Shaping an antibody interface against a cysteine-rich CPCC domain

An acidic protein surface poses a problem of compensation. Its carboxylates and exposed backbone groups are well solvated, and a binder must repay the loss of that water while also fitting the aromatic and aliphatic side chains between them. The target here, a cysteine-rich CPCC domain-containing protein from Pseudomonadota, presents such a surface.

The target sequence, possibly one domain of the protein, is: MTTKKESHLPCPCCESPTIGVRGDYEICPVCGWEDDPVQSDDPTFAGGANQSSLNEARKHWQTTKTKVH

The starting antibody Fv is: VH: QVQLQESGPGLVKPSETLSLTCTVSGFSISRYKWHWVRQAPGKGLEWLGVIRSDGRARYNTPFTSRLTISVDTSKNQFSLKLSSVTAADTAVYYCARRRHVYGLHWGQGTLVTVSS VL: EIVLTQSPDFQSVTPKEKVTITCRASQSVRSALHWYQQKPDQSPKLLIKHATTLMSGIPSRFSGSGSGTDFTLTINSLEAEDAATYYCQQFLSRPLTFGQGTKLEIK

Co-folded model of the target and the binder:
Amino acid sequence: MTTKKESHLPCPCCESPTIGVRGDYEICPVCGWEDDPVQSDDPTFAGGANQSSLNEARKHWQTTKTKVH
Amino acid sequence: QVQLQESGPGLVKPSETLSLTCTVSGFSISRYKWHWVRQAPGKGLEWLGVIRSDGRARYNTPFTSRLTISVDTSKNQFSLKLSSVTAADTAVYYCARRRHVYGLHWGQGTLVTVSS
Amino acid sequence: EIVLTQSPDFQSVTPKEKVTITCRASQSVRSALHWYQQKPDQSPKLLIKHATTLMSGIPSRFSGSGSGTDFTLTINSLEAEDAATYYCQQFLSRPLTFGQGTKLEIK
């Protein structure tokens, strides 16, 4: 992790400790997930801040280790 | 404290391209998606689109053929270009960041008038 | 696209009266709805976040209620400074959309 603004909270998608404030729409620099609190509360919901649902993004990351969008 | 400041020409001729820049201070542009919203005089608010620091943009459907949003992370700026403008594009243009706690965090807005 | 329809479009109001503004969504937005106040020549100011939560520094005469498709902004005792245009905004899904606005004027 090479970011200058440190975060201690795990990203909902990749679990990297990259998020400074929970649910503040911050983008994880490791996996690209935008921390949308609606999508965190409902991991099946697609079309929020992220096109993919959190469930889909987690599966994609676990399978490929490539950024989600 | 995060500040958003729109800048660009206040007058644009019909059929030409409207070009605006939003300068972000107090926070890195790379940590968030950045939005453009406009408001025609006496009318409501209209979301135009959003961009990530990697250059990926999404546009509201009516604007997909005319609107380009871009980002320059080295200057901590993002920009809007709207081509083939008409009087209907006269509006106050706002840049914004999405915040759960505070909704959209807005710049002060800049009026762009499309007139011959 | 989620369409938000506000009612009324315009209302002329006497100070101290109770004012109610509604916002109806074309489909459920759960509680992902904000209310903004906009005075002339100013950017919109967030009044109520997440349907019901009053923002810090906003007078207690303002309140919000509702969930799903039907939402209400209430001003319990109108003050002259409350003359403004009020917008609801949904933030559940893209595109982010706004109601058409409700303009309040003082009689």

All structures and binding outcomes described here come from computation, not experiment. Binder residues carry the prefix H: or L: for the heavy or light chain, target residues carry none, and numbering is sequential along each chain. Each round is compared with the parent, the best design so far, and its swaps are kept only if predicted binding improves.

Round 1 swaps L to Q at position L:92, and predicted binding is essentially unchanged. The leucine, in CDR-L3, rests against V38 and F45, whereas glutamine retains only F45. New contacts from H:K33 to I27 and from H:R98 to A49 may offset the loss.

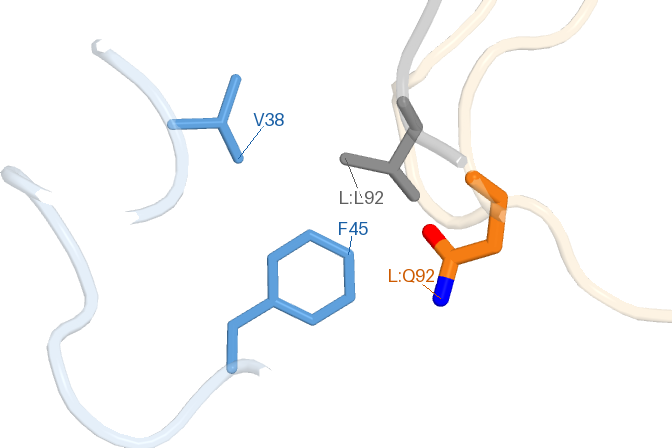
L to Q at position L:92 beside V38 and F45, with the old side chain gray, the new one orange and target residues blue. Dashes in these pictures mark polar contacts in a single prediction; the text follows the consensus of the predictions, so the two can differ.

Round 2 combines R to K at position H:97 with R to P at position L:30, leaving predicted binding about the same. In CDR-H3, lysine preserves the arginine's salt bridge to D24. In CDR-L1, proline gives up the packing and salt bridge with D42, which suggests that this ion pair contributes little.

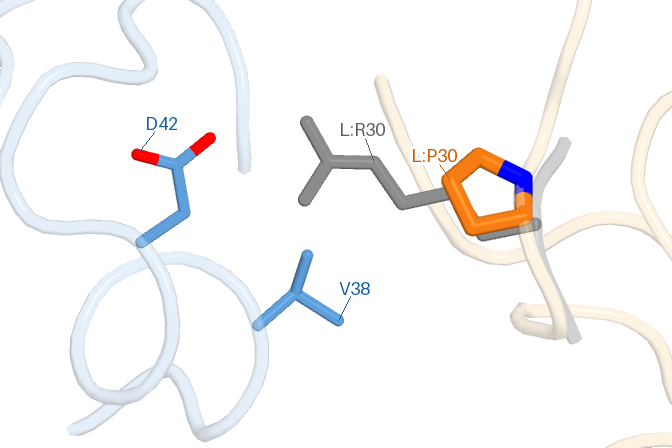
R to P at position L:30, with V38 and D42.

In round 3, R to K at position H:56 and R to G at position H:98 together reduce predicted binding. In the parent, H:R56 of CDR-H2 lies against H69 and hydrogen-bonds to it, while H:R98 of CDR-H3 leans on Y25. The variant cannot be placed reliably on the target, so its contacts are unknown. Glycine may remove support for Y25 and loosen the loop, but neither swap is tested alone.

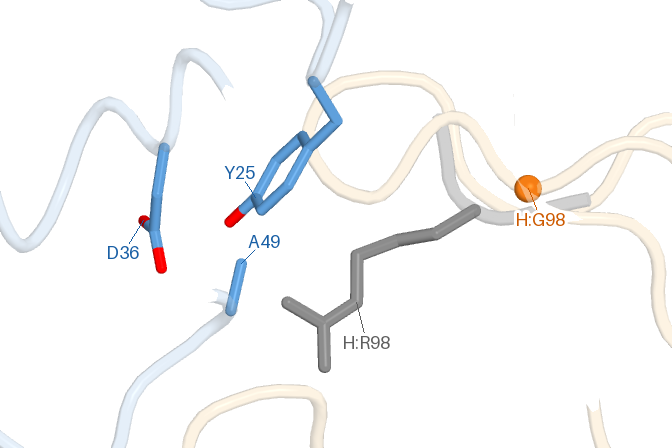
R to G at position H:98, with Y25, D36 and A49.

Round 4 changes R to M at position H:52, with no appreciable effect on predicted binding. This CDR-H2 arginine donates a hydrogen bond to the G32 backbone; methionine cannot, and only grazes I27. Added contacts from H:K33 to I27 and from H:H100 to G23 may compensate.

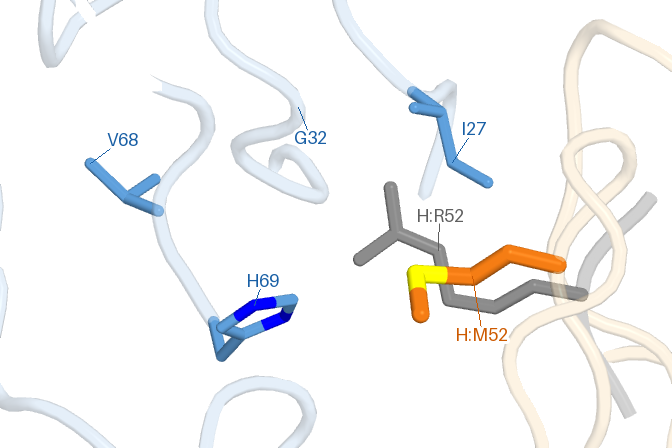
R to M at position H:52, among I27, G32, V68 and H69.

With R to L at position H:52 in round 5, predicted binding again holds level. Leucine makes no lasting target contact, while H:K33 gains I27 and H:R98 gains A49. The bond to G32 thus appears dispensable in this parent.

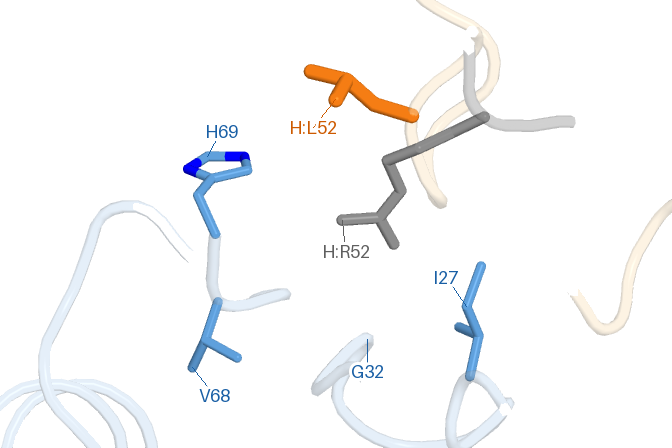
R to L at position H:52, among I27, G32, V68 and H69.

Round 6 swaps R to L at position H:31 and leaves predicted binding much as it was. This CDR-H1 position loses its salt bridge to E26 and its hydrogen bond to the T18 backbone. Leucine still lies against E26 and keeps the backbone-to-backbone hydrogen bond with I27, which may be enough.

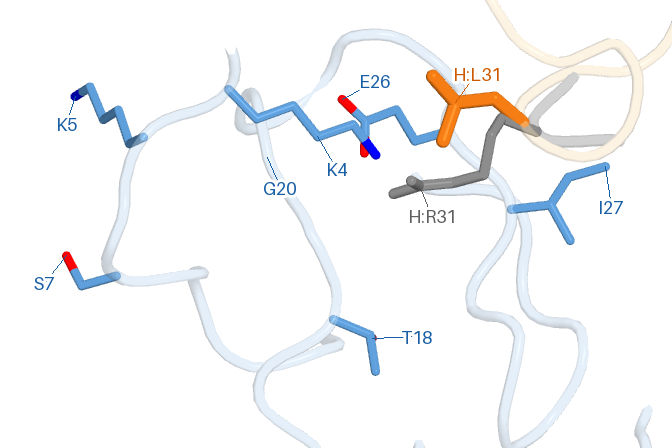
R to L at position H:31, with target residues including T18, E26 and I27.

In round 7, R to N at position L:30 leaves predicted binding effectively unchanged. Asparagine does not maintain the arginine's contacts with D42, again suggesting that they are optional. Elsewhere, H:R52 gains a hydrogen bond to the V68 backbone as H:R31 loses its bond to T18.

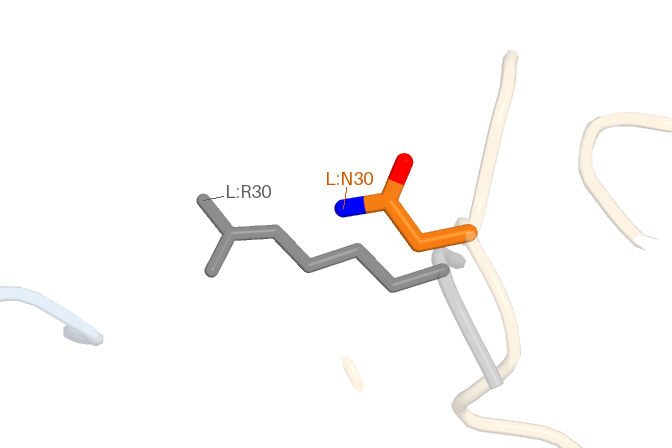
R to N at position L:30, with the old binder overlaid on the new pose and no target residue near enough to draw.

Round 8 swaps F to D at position L:91, and predicted binding improves. Both side chains only brush Y25 from CDR-L3, so the contacts do not explain the gain. One possibility is that a carboxylate helps balance the binder's many basic loop residues. L:D91 is carried forward.

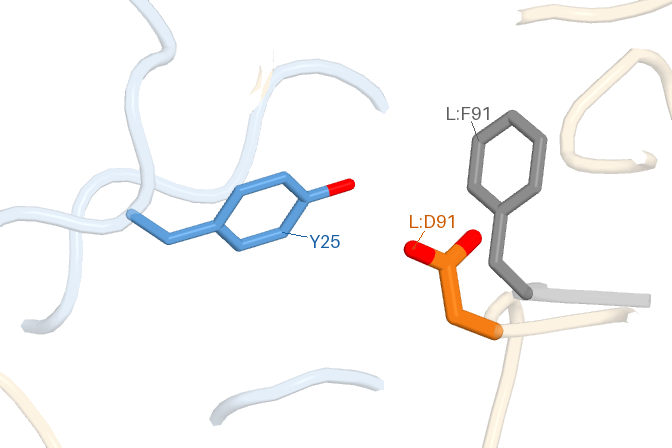
F to D at position L:91, near Y25.

Round 9 changes D to E at position L:91, which reduces predicted binding. Contact with Y25 stays marginal. H:Y32 loses its hydrogen bond to D24, although H:R97 gains a salt bridge there and H:H100 meets P37. Since glutamate keeps the charge and adds a methylene, the exact placement of the carboxylate seems to matter.

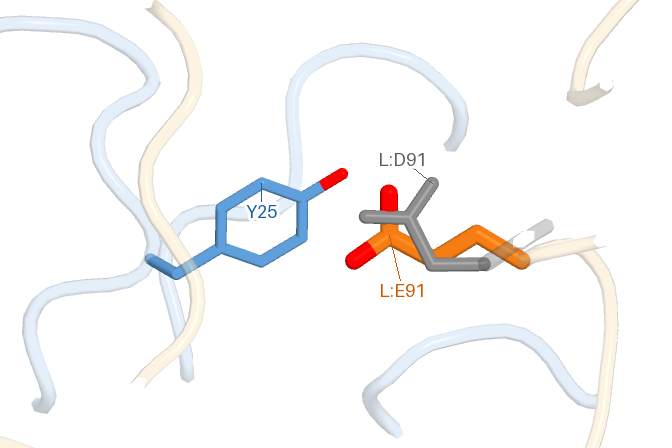
D to E at position L:91, near Y25.

After R to Y at position H:31 in round 10, predicted binding is about the same. Tyrosine loses both the packing and the salt bridge with E26, while H:H100 gains contact with Y25. The main-chain bond to I27 persists, as it does with leucine, which may explain the tolerance of this position.

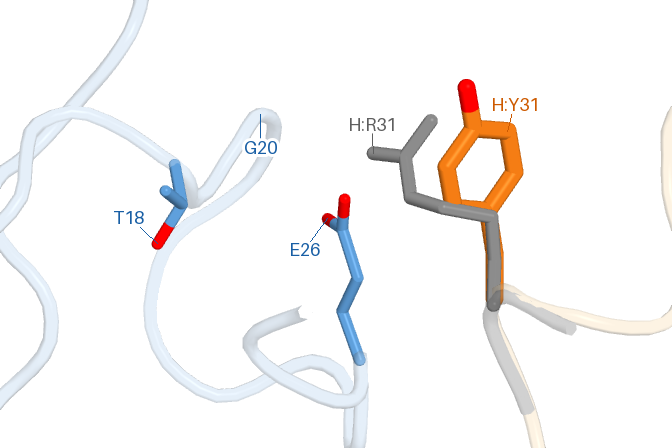
R to Y at position H:31, with T18, G20 and E26.

Round 11 applies L to Q at position L:92 to the parent carrying L:D91, and predicted binding is reduced. Glutamine again keeps F45 and loses V38. This time H:Y32 also loses its hydrogen bond to D24, and new contacts from H:K33, H:R97 and H:H100 apparently do not compensate. A swap that is neutral in one parent can therefore be costly in another.

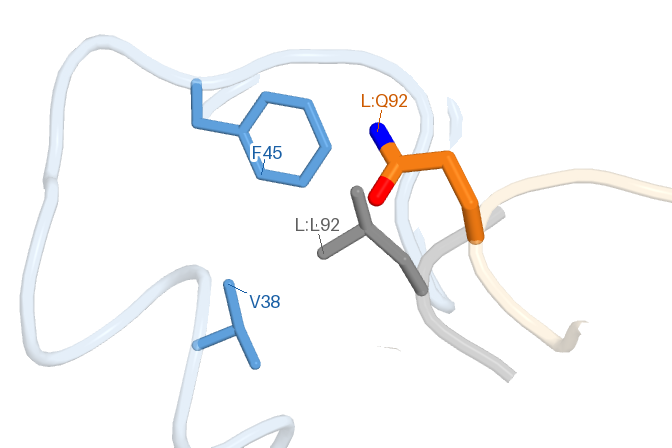
L to Q at position L:92, beside V38 and F45.

Round 12 pairs R to N at position H:56 with V to K at position H:101, improving predicted binding. Asparagine keeps only a glancing contact with H69, where arginine packs and hydrogen-bonds. Lysine, like valine, scarcely reaches D24, but its CDR-H3 neighbour H:H100 now settles against Y25 and P37. That packing, or longer-range attraction between lysine and the acidic surface, could contribute, though neither swap can be credited alone. Both enter the parent.

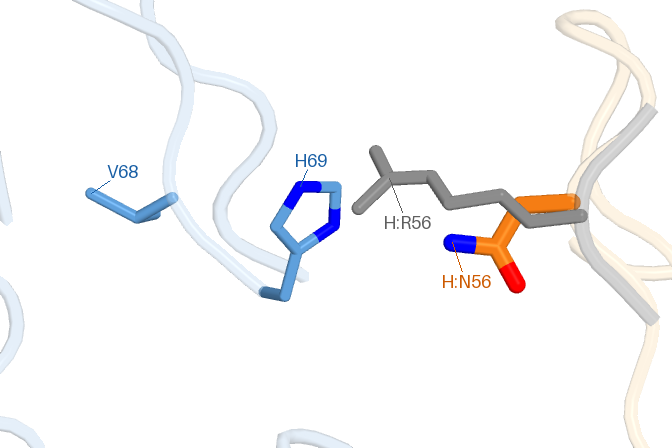
R to N at position H:56, with V68 and H69.

In round 13, R to D at position H:58 improves predicted binding greatly. The arginine only skims Q51, and aspartate has no stable target contact. The new bonds arise nearby in CDR-H2: H:R52 hydrogen-bonds to the V68 backbone and to H69, and H:N56 also bonds to H69. Meanwhile, H:R31 loses packing with E26 and P29. Reversing the charge plausibly relieves repulsion within the loop and orients H:R52 toward the end of the target chain. H:D58 is retained.

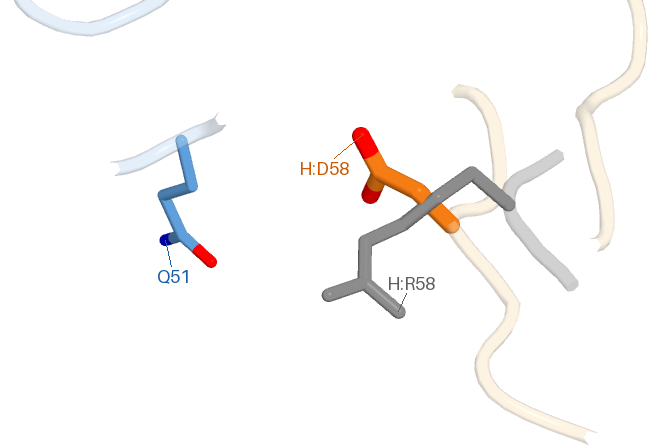
R to D at position H:58, near Q51.

Round 14 introduces A to I at position L:32 and L to H at position L:92, and predicted binding is improved. Alanine has no steady partner, whereas the larger isoleucine reaches from CDR-L1 to F45. Histidine gives up the leucine's contact with V38, keeps F45 and adds a main-chain hydrogen bond with the G48 backbone. CDR-H3 also adjusts, with H:R98 trading a hydrogen bond to Y25 for a salt bridge to E34 and contact with A49. Fuller burial of F45 is a reasonable explanation, although the two swaps are not separated. Both are kept.

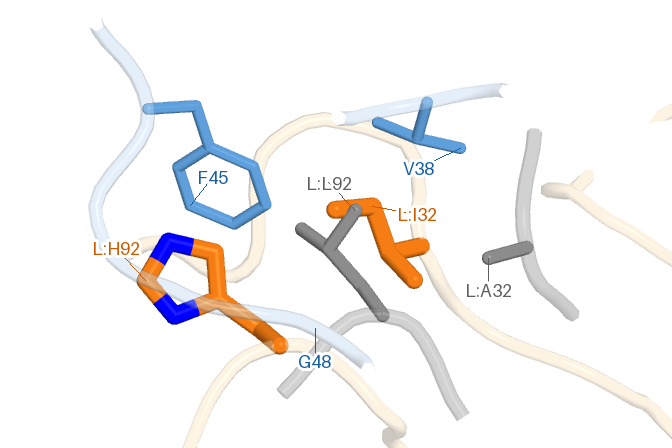
A to I at position L:32 and L to H at position L:92, with V38, F45 and G48.

Round 15 swaps R to Y at position L:94, and predicted binding is reduced. The CDR-L3 arginine hydrogen-bonds to the A49 backbone and lies along Q51, while tyrosine makes only faint contact with A49. The bonds from H:R52 and H:N56 to H69 also disappear, despite gains at H:R31 and H:R97. A rigid ring probably cannot reach the backbone carbonyl as the flexible arginine does.

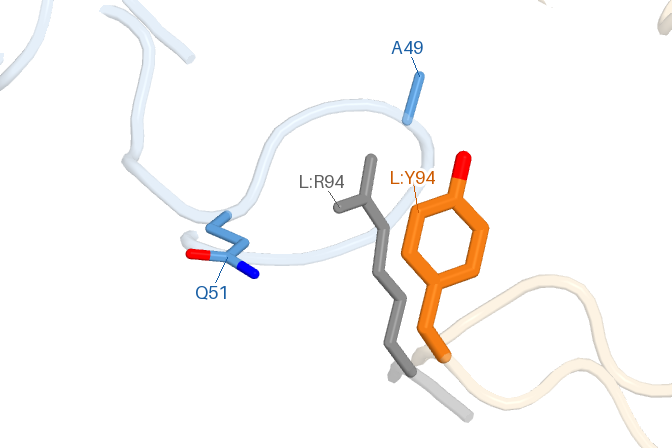
R to Y at position L:94, with A49 and Q51.

In round 16, R to S at position H:31 together with R to Y at position H:52 reduces predicted binding sharply. Serine keeps the backbone bond to I27 but loses E26. Tyrosine merely grazes H69, replacing an arginine that contacts I27 and hydrogen-bonds to H69 and the backbones of G32 and V68. The earlier tolerance at H:31 points toward H:52, without isolating it. Methionine and leucine are tolerated at H:52 in the starting design, but there the arginine lacks this wider network; the bulk of tyrosine may also count.

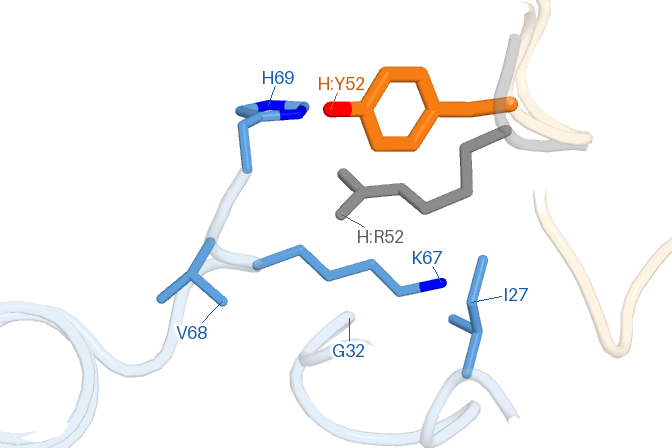
R to Y at position H:52, among I27, G32, K67, V68 and H69.

The best design overall is that of round 14, which differs from the start by H:N56, H:D58, H:K101, L:I32, L:D91 and L:H92. Its predicted binding is greatly improved over the start, and its interface is modelled with confidence.

Its sequence is: VH: QVQLQESGPGLVKPSETLSLTCTVSGFSISRYKWHWVRQAPGKGLEWLGVIRSDGNADYNTPFTSRLTISVDTSKNQFSLKLSSVTAADTAVYYCARRRHKYGLHWGQGTLVTVSS VL: EIVLTQSPDFQSVTPKEKVTITCRASQSVRSILHWYQQKPDQSPKLLIKHATTLMSGIPSRFSGSGSGTDFTLTINSLEAEDAATYYCQQDHSRPLTFGQGTKLEIK

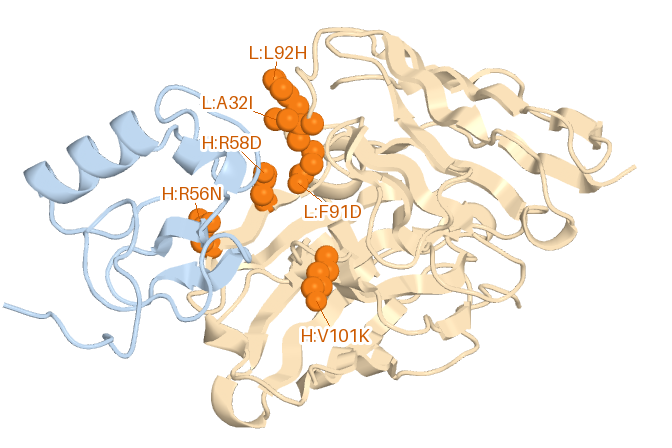
The final complex, with the target pale blue, the binder pale orange and side chains that differ from the start as orange spheres.

Against this target, the predictions favor long basic side chains where they have definite partners. H:K33 and H:R98 pair with E34, L:R94 bonds to the A49 backbone, and H:R52 engages G32, V68 and H69, with H:N56 also bonding to H69. They also favor covering the exposed aromatics, Y25 with H:Y32 and H:R98, and F45 with the branched L:I32 and the ring of L:H92. Positions H:31 and L:30 are more permissive, since their salt bridges can be lost at little predicted cost in the parents tested.

At H:58 and L:91, the predictions prefer aspartate even though it makes little or no target contact, so an acidic target does not call for positive charge everywhere. They disfavor glutamate at L:91, tyrosine at L:94 and, once L:D91 is present, glutamine at L:92, as well as the pairings of H:K56 with H:G98 and H:S31 with H:Y52.